# Side-chain swaps in a minibinder against SpoVG

The binder covers a surface of the putative septation protein SpoVG, from the Terrabacteria group, made up of β-strands, their adjoining loops and part of a helix. Aromatic side chains lie there among charged and polar ones. All structures and binding outcomes here are computed, and none has been tested experimentally.

Target sequence: MEVTDVRIKRVENEGRMKAIVSVTFDDEFVVHDIRIIEGDKGLFIAMPSRKTSSGHFRDVAHPINSAARAKIEEAVLKQYNGEDSK

Starting binder sequence: SKAEARILRKAIKKTVGLQMTFRKNFYKNAIKNGGPSAKADKNFYATERRFGKIFDVLDAALAEAESQ

Predicted starting complex, target first:
């Protein structure tokens, strides 16, 4: 499974949330609403969840191991930092 | 029943509060540390799966109670 596209919508005045991101895998599957968060020691990503009608949150997409998380995060942050240089 | 539905709605509200506190603490620590550690990330999703199962049970019970 490879990250084949990253689309970034930068946001302003949202505190630590810096961007909303869509990631395409193998040119076949897209996950929306991944977020870039500014931490005290650098940027990281948060996975999408939804709020149900009963008010609780439920995962909609996430990596199941740290290697998968690192792959997605590396691709997203590489794109984000590259767009800043333009 | 009406009485059962009321108890279940209260239980759901309490459980939402616990989930929100858990999620808040996870992101607070992730912010402090520049992202979650591998251990924290694994624990987060295991705990979220547990919440999901609890909510599935409570939501089904509430639907049954409201249908009576």
């Amino acid at each position: 499974m490879e990250v084949t596209d990253v689309r970034i919508k930068r946001v302003e005045n949202e505190g630590r949330m810096k961007a909303i991101v869509s990631v395409t895998f193998d040119d076949e599957f897209v996950v929306h609403d991944i977020r870039i968060i500014e931490g005290d020691k650098g940027l990281f990503i948060a996975m999408p969840s939804r709020k149900t009608s009963s008010g609780h949150f439920r995962d909609v997409a996430h990596p199941i191991n740290s290697a998968a998380r690192a792959k997605i995060e590396e691709a997203v942050l590489k794109q984000y930092n590259g767009e800043d240089s333009k | 029943s009406k009485a059962e539905a009321r108890i279940l709605r209260k239980a759901i509200k309490k459980t939402v509060g616990l989930q929100m506190t858990f999620r808040k603490n996870f992101y607070k620590n992730a912010i402090k540390n520049g992202g979650p550690s591998a251990k924290a990330d694994k624990n987060f999703y295991a705990t979220e799966r547990r919440f999901g199962k609890i909510f599935d049970v409570l939501d089904a019970a509430l639907a049954e109670a409201e249908s009576q």

The starting design is a 68-residue minibinder with two helices joined by a loop, and it has no reliable modeled placement on the target. Each candidate is made from the running best and compared with it.

## 1. D41E

Predicted affinity after D41E stands above that of the starting design. The binder now takes a defined position, with E41, in its second helix, resting against target R69 in a salt bridge. Glutamate keeps the charge of aspartate and adds one methylene, so extra reach may help at this stage. The swap is carried forward.

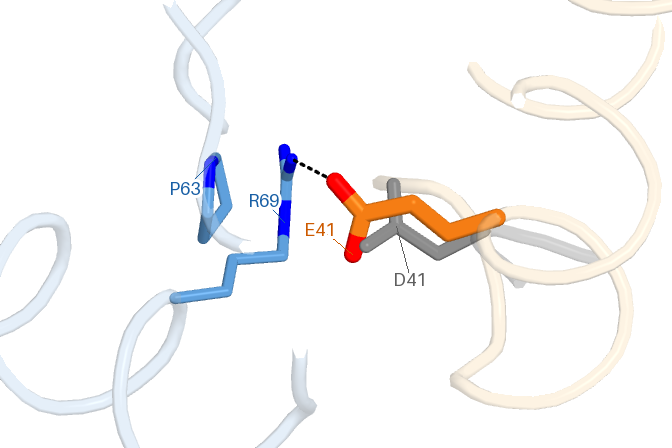
D41E near target P63 and R69, with the old side chain in gray, the new one in orange and target residues in blue. Here and below, any dashes link polar atoms that lie close in one sampled model; the text goes by what most predictions agree on, which may be fewer bonds.

## 2. Q19Y/R49K

The candidate carries Q19Y/R49K; its computed affinity falls far below that of the running best. Binder Q19, in the first helix, lies against target H56 and hydrogen-bonds to the backbone of target F57, whereas binder R49, in the second, has no lasting partner. The variant cannot be placed reliably. Loss of the glutamine is the likelier cause, though the pair does not separate the two swaps.

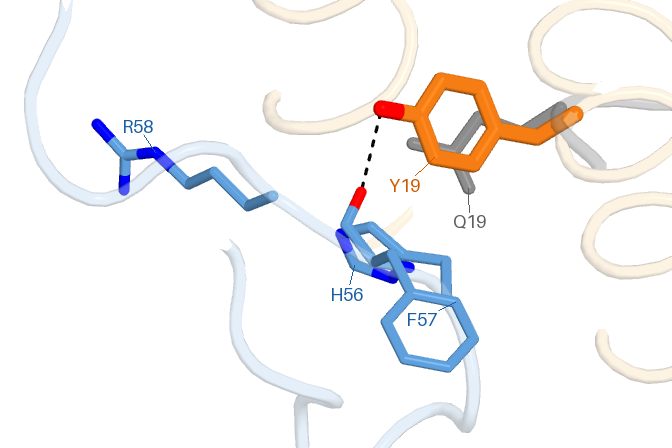
Q19Y beside target H56, F57 and R58.

## 3. Y45F

The Y45F variant shows poorer predicted binding. Binder Y45, in the second helix, sits against target D59 and H62 and forms a hydrogen bond with that aspartate. Phenylalanine keeps the ring but lacks the hydroxyl, and the binder's position becomes uncertain, suggesting that the hydroxyl helps on this polar patch.

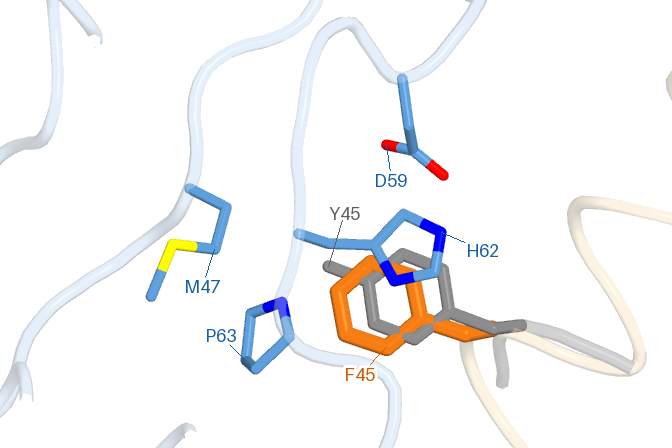
Y45F with target M47, D59, H62 and P63.

## 4. R23K/P36D

With R23K/P36D, the modeled hold of the binder on the target loosens greatly. In the running best, first-helix R23 lies on target F57 and pairs with target D59, while loop residue P36 touches target R69. No dependable arrangement remains after the swaps. Lysine lacks arginine's flat, multiply bonding head and aspartate lacks proline's rigidity, so either could be responsible.

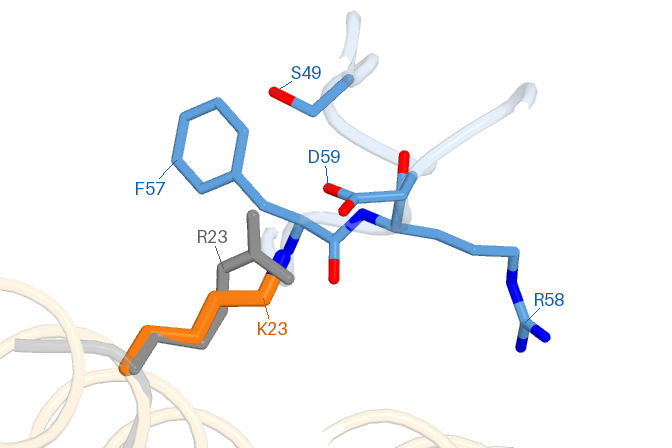
R23K laid onto the earlier design's pose, near target S49, F57, R58 and D59.

## 5. Q19I/I31D

Expected affinity after Q19I/I31D stands far below that of the running best, and the complex is poorly defined. Binder I31, in the first helix, nestles against target R16 and F44, and its backbone hydrogen-bonds to that of target D40. Aspartate puts a charge in this packing position, while isoleucine at binder position 19 has no side-chain hydrogen-bonding group. Both may contribute.

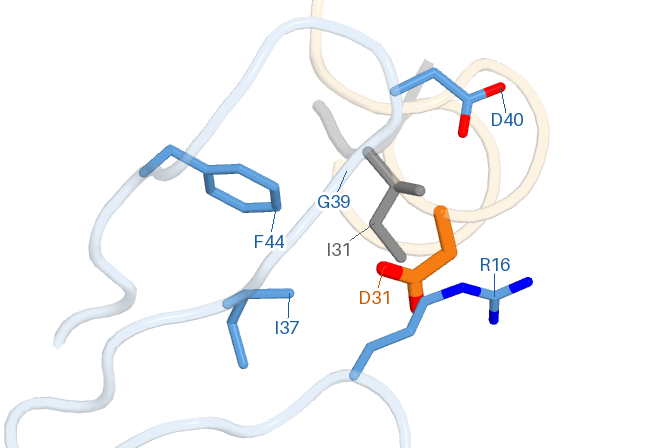
I31D among target R16, I37, G39, D40 and F44.

## 6. Y27Q

Here the binder carries Y27Q; predicted affinity decreases relative to the running best. First-helix Y27 touches target A46, whereas glutamine finds no stable partner. Binder R23 and Y45 also lose their polar bonds to target D59, and binder Q19 shifts its packing from target H56 to F57. New bonds from binder R23 to target S49 and binder D56 to target R58 apparently do not compensate.

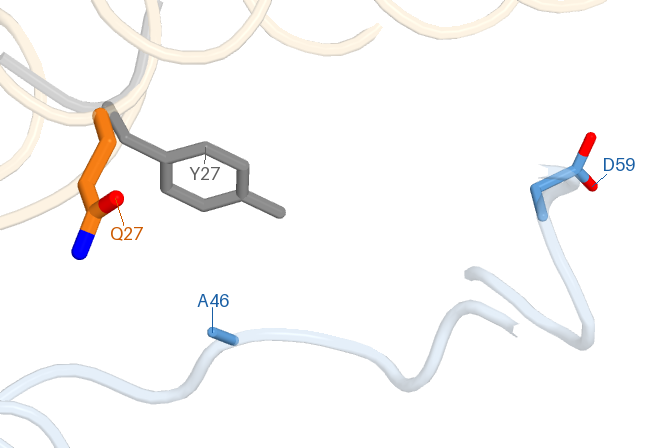
Y27Q with target A46 and D59.

## 7. R23M/A30L

The R23M/A30L variant shows much poorer computed binding and no trustworthy placement. Methionine cannot reproduce the salt bridge from binder R23 to target D59. Binder A30, in the first helix, sits against target F44, where leucine may be too large. The two effects cannot be told apart.

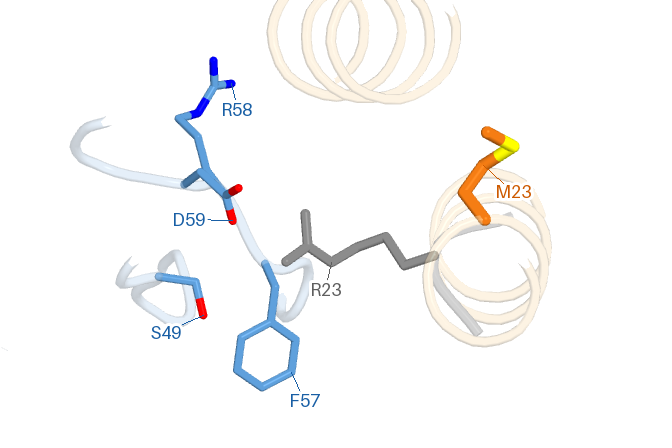
R23M superimposed on the earlier design's pose, with target S49, F57, R58 and D59.

## 8. Q19D/I31F

With Q19D/I31F, the binder's predicted hold loosens sharply, and its position is unresolved. Aspartate is shorter than glutamine and lacks the amide for bonding to the backbone of target F57. Phenylalanine keeps binder position 31 hydrophobic, but its ring may fit poorly against target R16 and F44.

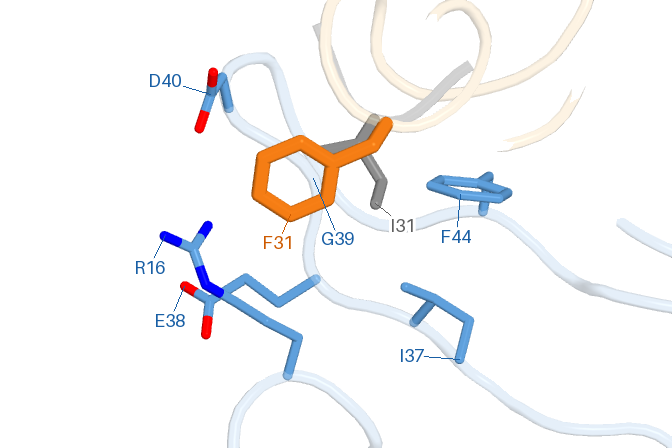
I31F near target R16, I37, D40 and F44.

## 9. V16A/E41K

Modeled affinity after V16A/E41K stands far below that of the running best, with no settled complex. First-helix V16 rests on target G55 and H56, and alanine offers less surface there. Lysine at binder position 41 replaces the salt-bridge partner of target R69 with a like charge. Repulsion is plausible, but the reversal is not tested alone.

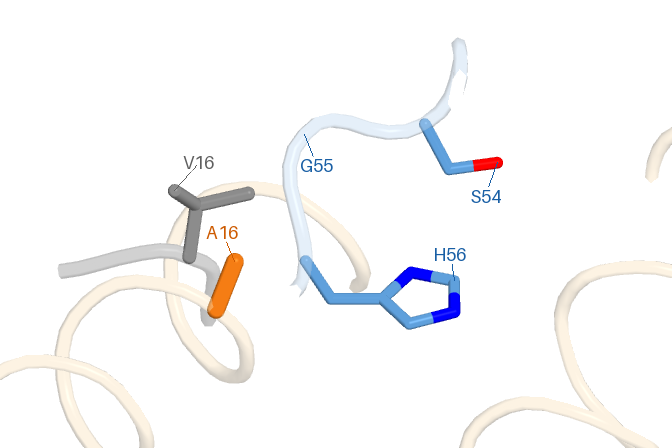
V16A beside target S54, G55 and H56.

## 10. I31A/F55Y

The swaps are I31A/F55Y; expected affinity drops steeply relative to the running best. Alanine removes most of the side chain that meets target R16 and F44. Second-helix F55, which leans on target H56, gains a hydroxyl that may be hard to accommodate. The variant docks too uncertainly to show which matters more.

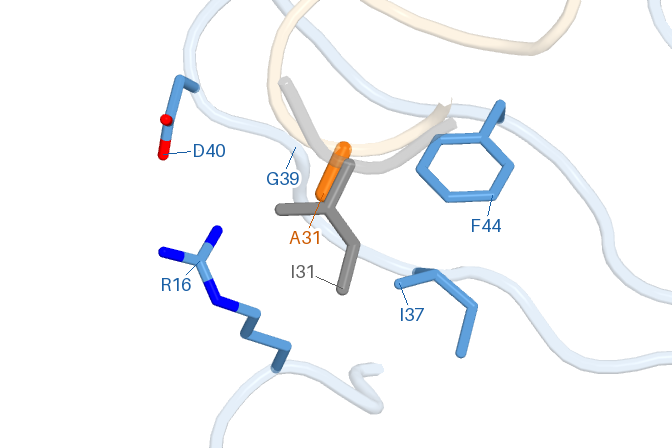
I31A with target R16, I37, G39, D40 and F44.

## 11. A30W/I31L

The A30W/I31L variant shows far poorer predicted binding and loses its defined position. Both original binder residues contact target F44. Tryptophan adds considerable bulk and leucine moves the side-chain branch point, which suggests that this patch requires a particular shape as well as hydrophobicity.

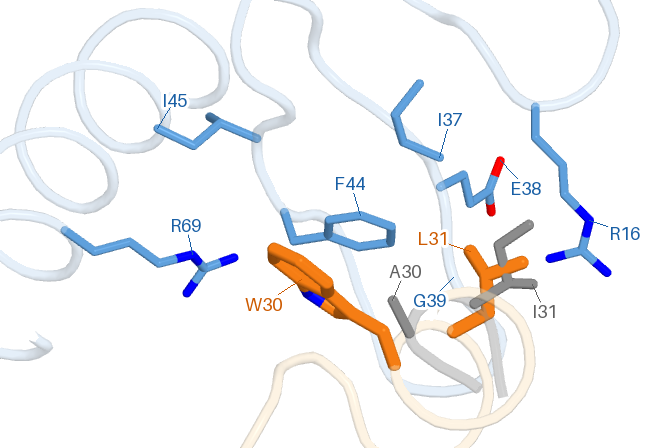
A30W and I31L near target R16, I37, F44, I45 and R69.

## 12. Q19Y

With Q19Y alone, the computed hold on the target loosens greatly. This isolates one swap from candidate 2 and shows that it suffices to unsettle the complex. The rigid ring probably cannot match glutamine's fit against target H56 or its hydrogen bond to the backbone of target F57.

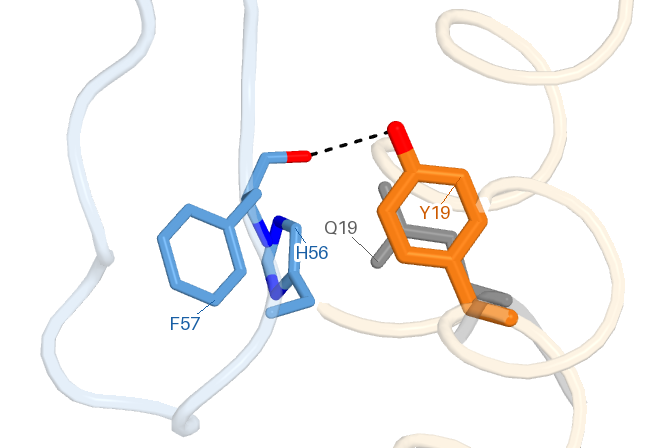
Q19Y next to target H56 and F57.

## 13. L18T/M20L

Predicted affinity after L18T/M20L stands above that of the running best. Neither first-helix position has a persistent target contact beforehand. Afterward, binder L20 lies against target F57, while T18 still has no partner. Binder V16 also gains contact with target S54, and binder I31 with target G39. Leucine against the aromatic ring is a plausible source of the gain, but it is not isolated. Both swaps are carried forward.

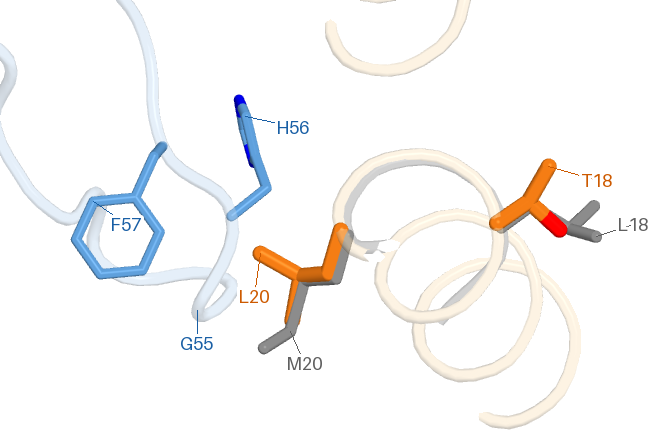
L18T and M20L with target G55, H56 and F57.

## 14. Q19Y/A30F

This candidate carries Q19Y/A30F; modeled affinity decreases greatly relative to the running best, and no clear binding arrangement emerges. Q19Y, already damaging alone, again removes the amide that bonds to target F57. Phenylalanine at binder position 30 may crowd target F44, but its own effect is unknown.

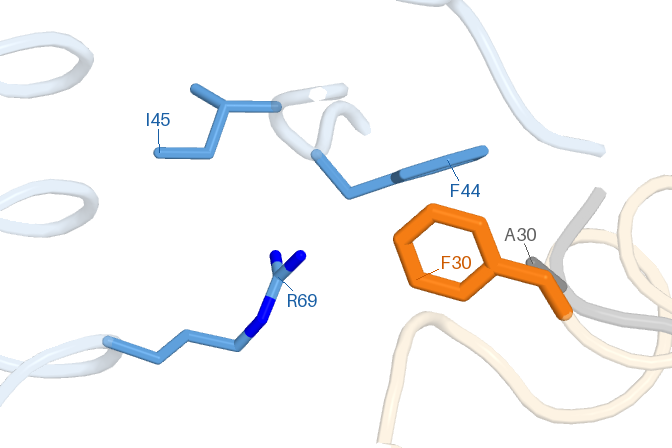
A30F laid onto the earlier design's pose, near target F44, I45 and R69.

## 15. E48Q/D59E

The E48Q/D59E variant shows better predicted binding. Both swaps are in the second helix. Binder E48 sits close to the like charge of target D59, and neutral glutamine, which only grazes that residue, probably relieves the repulsion. The binder's own D59 has no regular partner, whereas the longer E59 hydrogen-bonds to target S54.

Binder Q19 gains packing against target F57, and binder D56 forms a salt bridge with target R58. Binder V16, Y27 and I31 lose their respective contacts with target S54, A46 and G39. Neither swap can be credited separately, and both are carried forward.

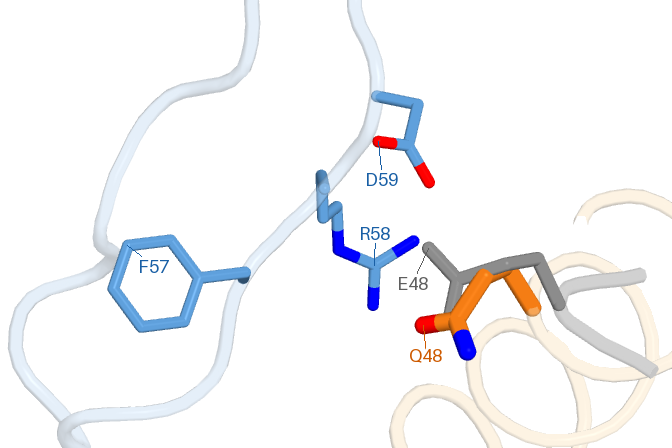
E48Q beside target F57, R58 and D59.

## 16. G34M/A38S

With G34M/A38S, the expected hold loosens greatly, leaving the binder's placement in doubt. Binder G34, in the loop, skims target residues K41 through F44, and second-helix A38 lightly brushes target S66. Such faint contacts do not explain the loss. There may be little room for larger side chains, or the loop may need glycine's backbone freedom.

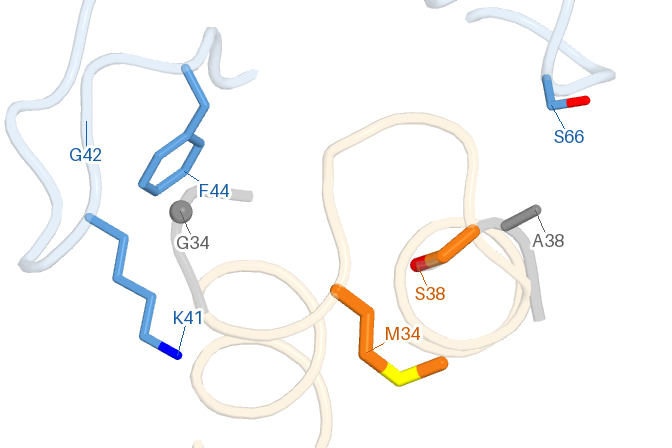
G34M and A38S superimposed on the earlier design's pose, with target K41, G42, F44 and S66.

## 17. E41D

Computed affinity after E41D stands about level with that of the running best. Aspartate keeps the salt bridge to target R69 but loses the packing against it. The extra length favored in candidate 1 thus appears dispensable here, perhaps because the intervening swaps help position the binder. The running best retains E41.

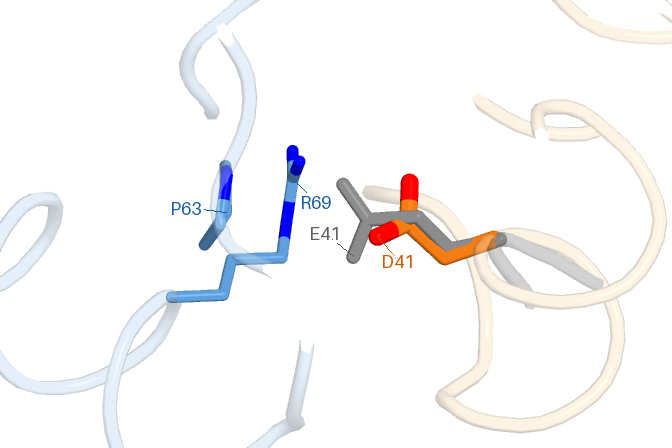
E41D near target P63 and R69.

## 18. Q19D/Y45F

The binder carries Q19D/Y45F; predicted affinity falls far below that of the running best. Binder D19 only brushes target H56 and F57, and the hydrogen bond to the F57 backbone is gone. Binder F45 still lies against target D59 and H62, as Y45 does in the running best, where it no longer hydrogen-bonds to that aspartate. Binder Q48 gains packing on target D59 and a bond to its backbone, without offsetting the loss. The contacts point toward position 19, although Y45F is also unfavorable alone in candidate 3.

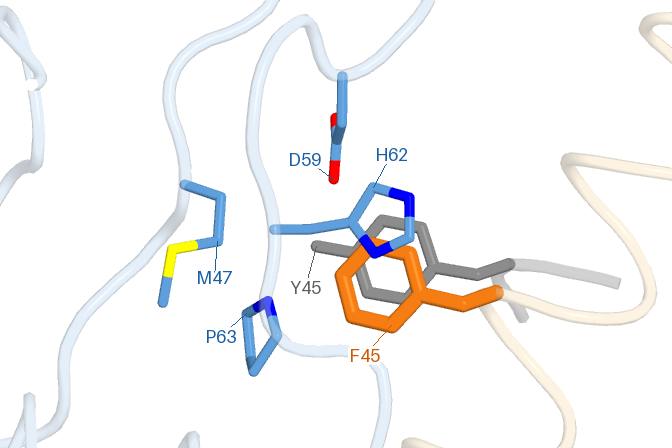
Y45F among target M47, D59, H62 and P63.

## The final design and what the target favors

The best design is candidate 15, which carries L18T/M20L/D41E/E48Q/D59E and is predicted to bind far better than the start, with a confidently modeled interface.

Final binder sequence: SKAEARILRKAIKKTVGTQLTFRKNFYKNAIKNGGPSAKAEKNFYATQRRFGKIFDVLEAALAEAESQ

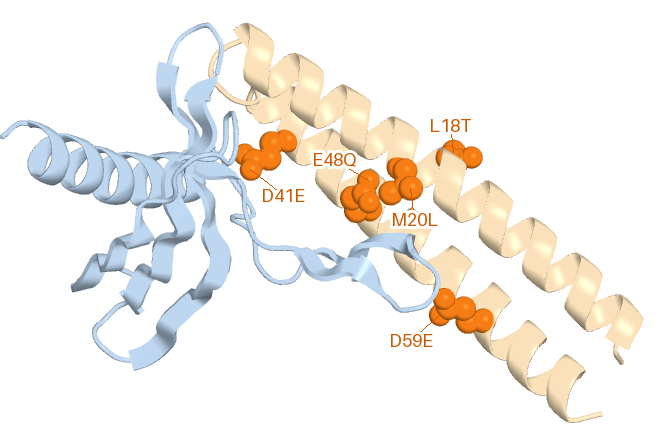
The final complex, with the target in pale blue, the binder in pale orange and side chains that differ from the start as orange spheres.

The predictions favor a binder that engages the target strand from G55 to D59 through both packing and polar bonds. The clearest preference is for glutamine at binder position 19, bonding to the backbone of target F57. Around it, hydrophobic binder residues V16, L20 and F55 cover target G55, H56 and F57, while binder R23 lies on F57 and pairs with target D59. On the binder's second helix, tyrosine is favored over phenylalanine at 45, and the best design has a neutral amide at 48 and acids at 56 and 59, facing target R58 and S54.

Near the binder's loop, the predictions favor small A30 and branched I31 against target F44, with binder G34, P36 and A38 retained, although the evidence for these comes from paired swaps. Target R69 is best met by an acid at binder position 41, and either glutamate or aspartate serves in the final background.

The predictions argue against an aromatic ring at binder position 19 and glutamine in place of Y27. With less certainty, they also disfavor other replacements of Q19, loss of R23, bulk at 30 or 34, reshaping of I31, and like charges opposite target D59 or R69.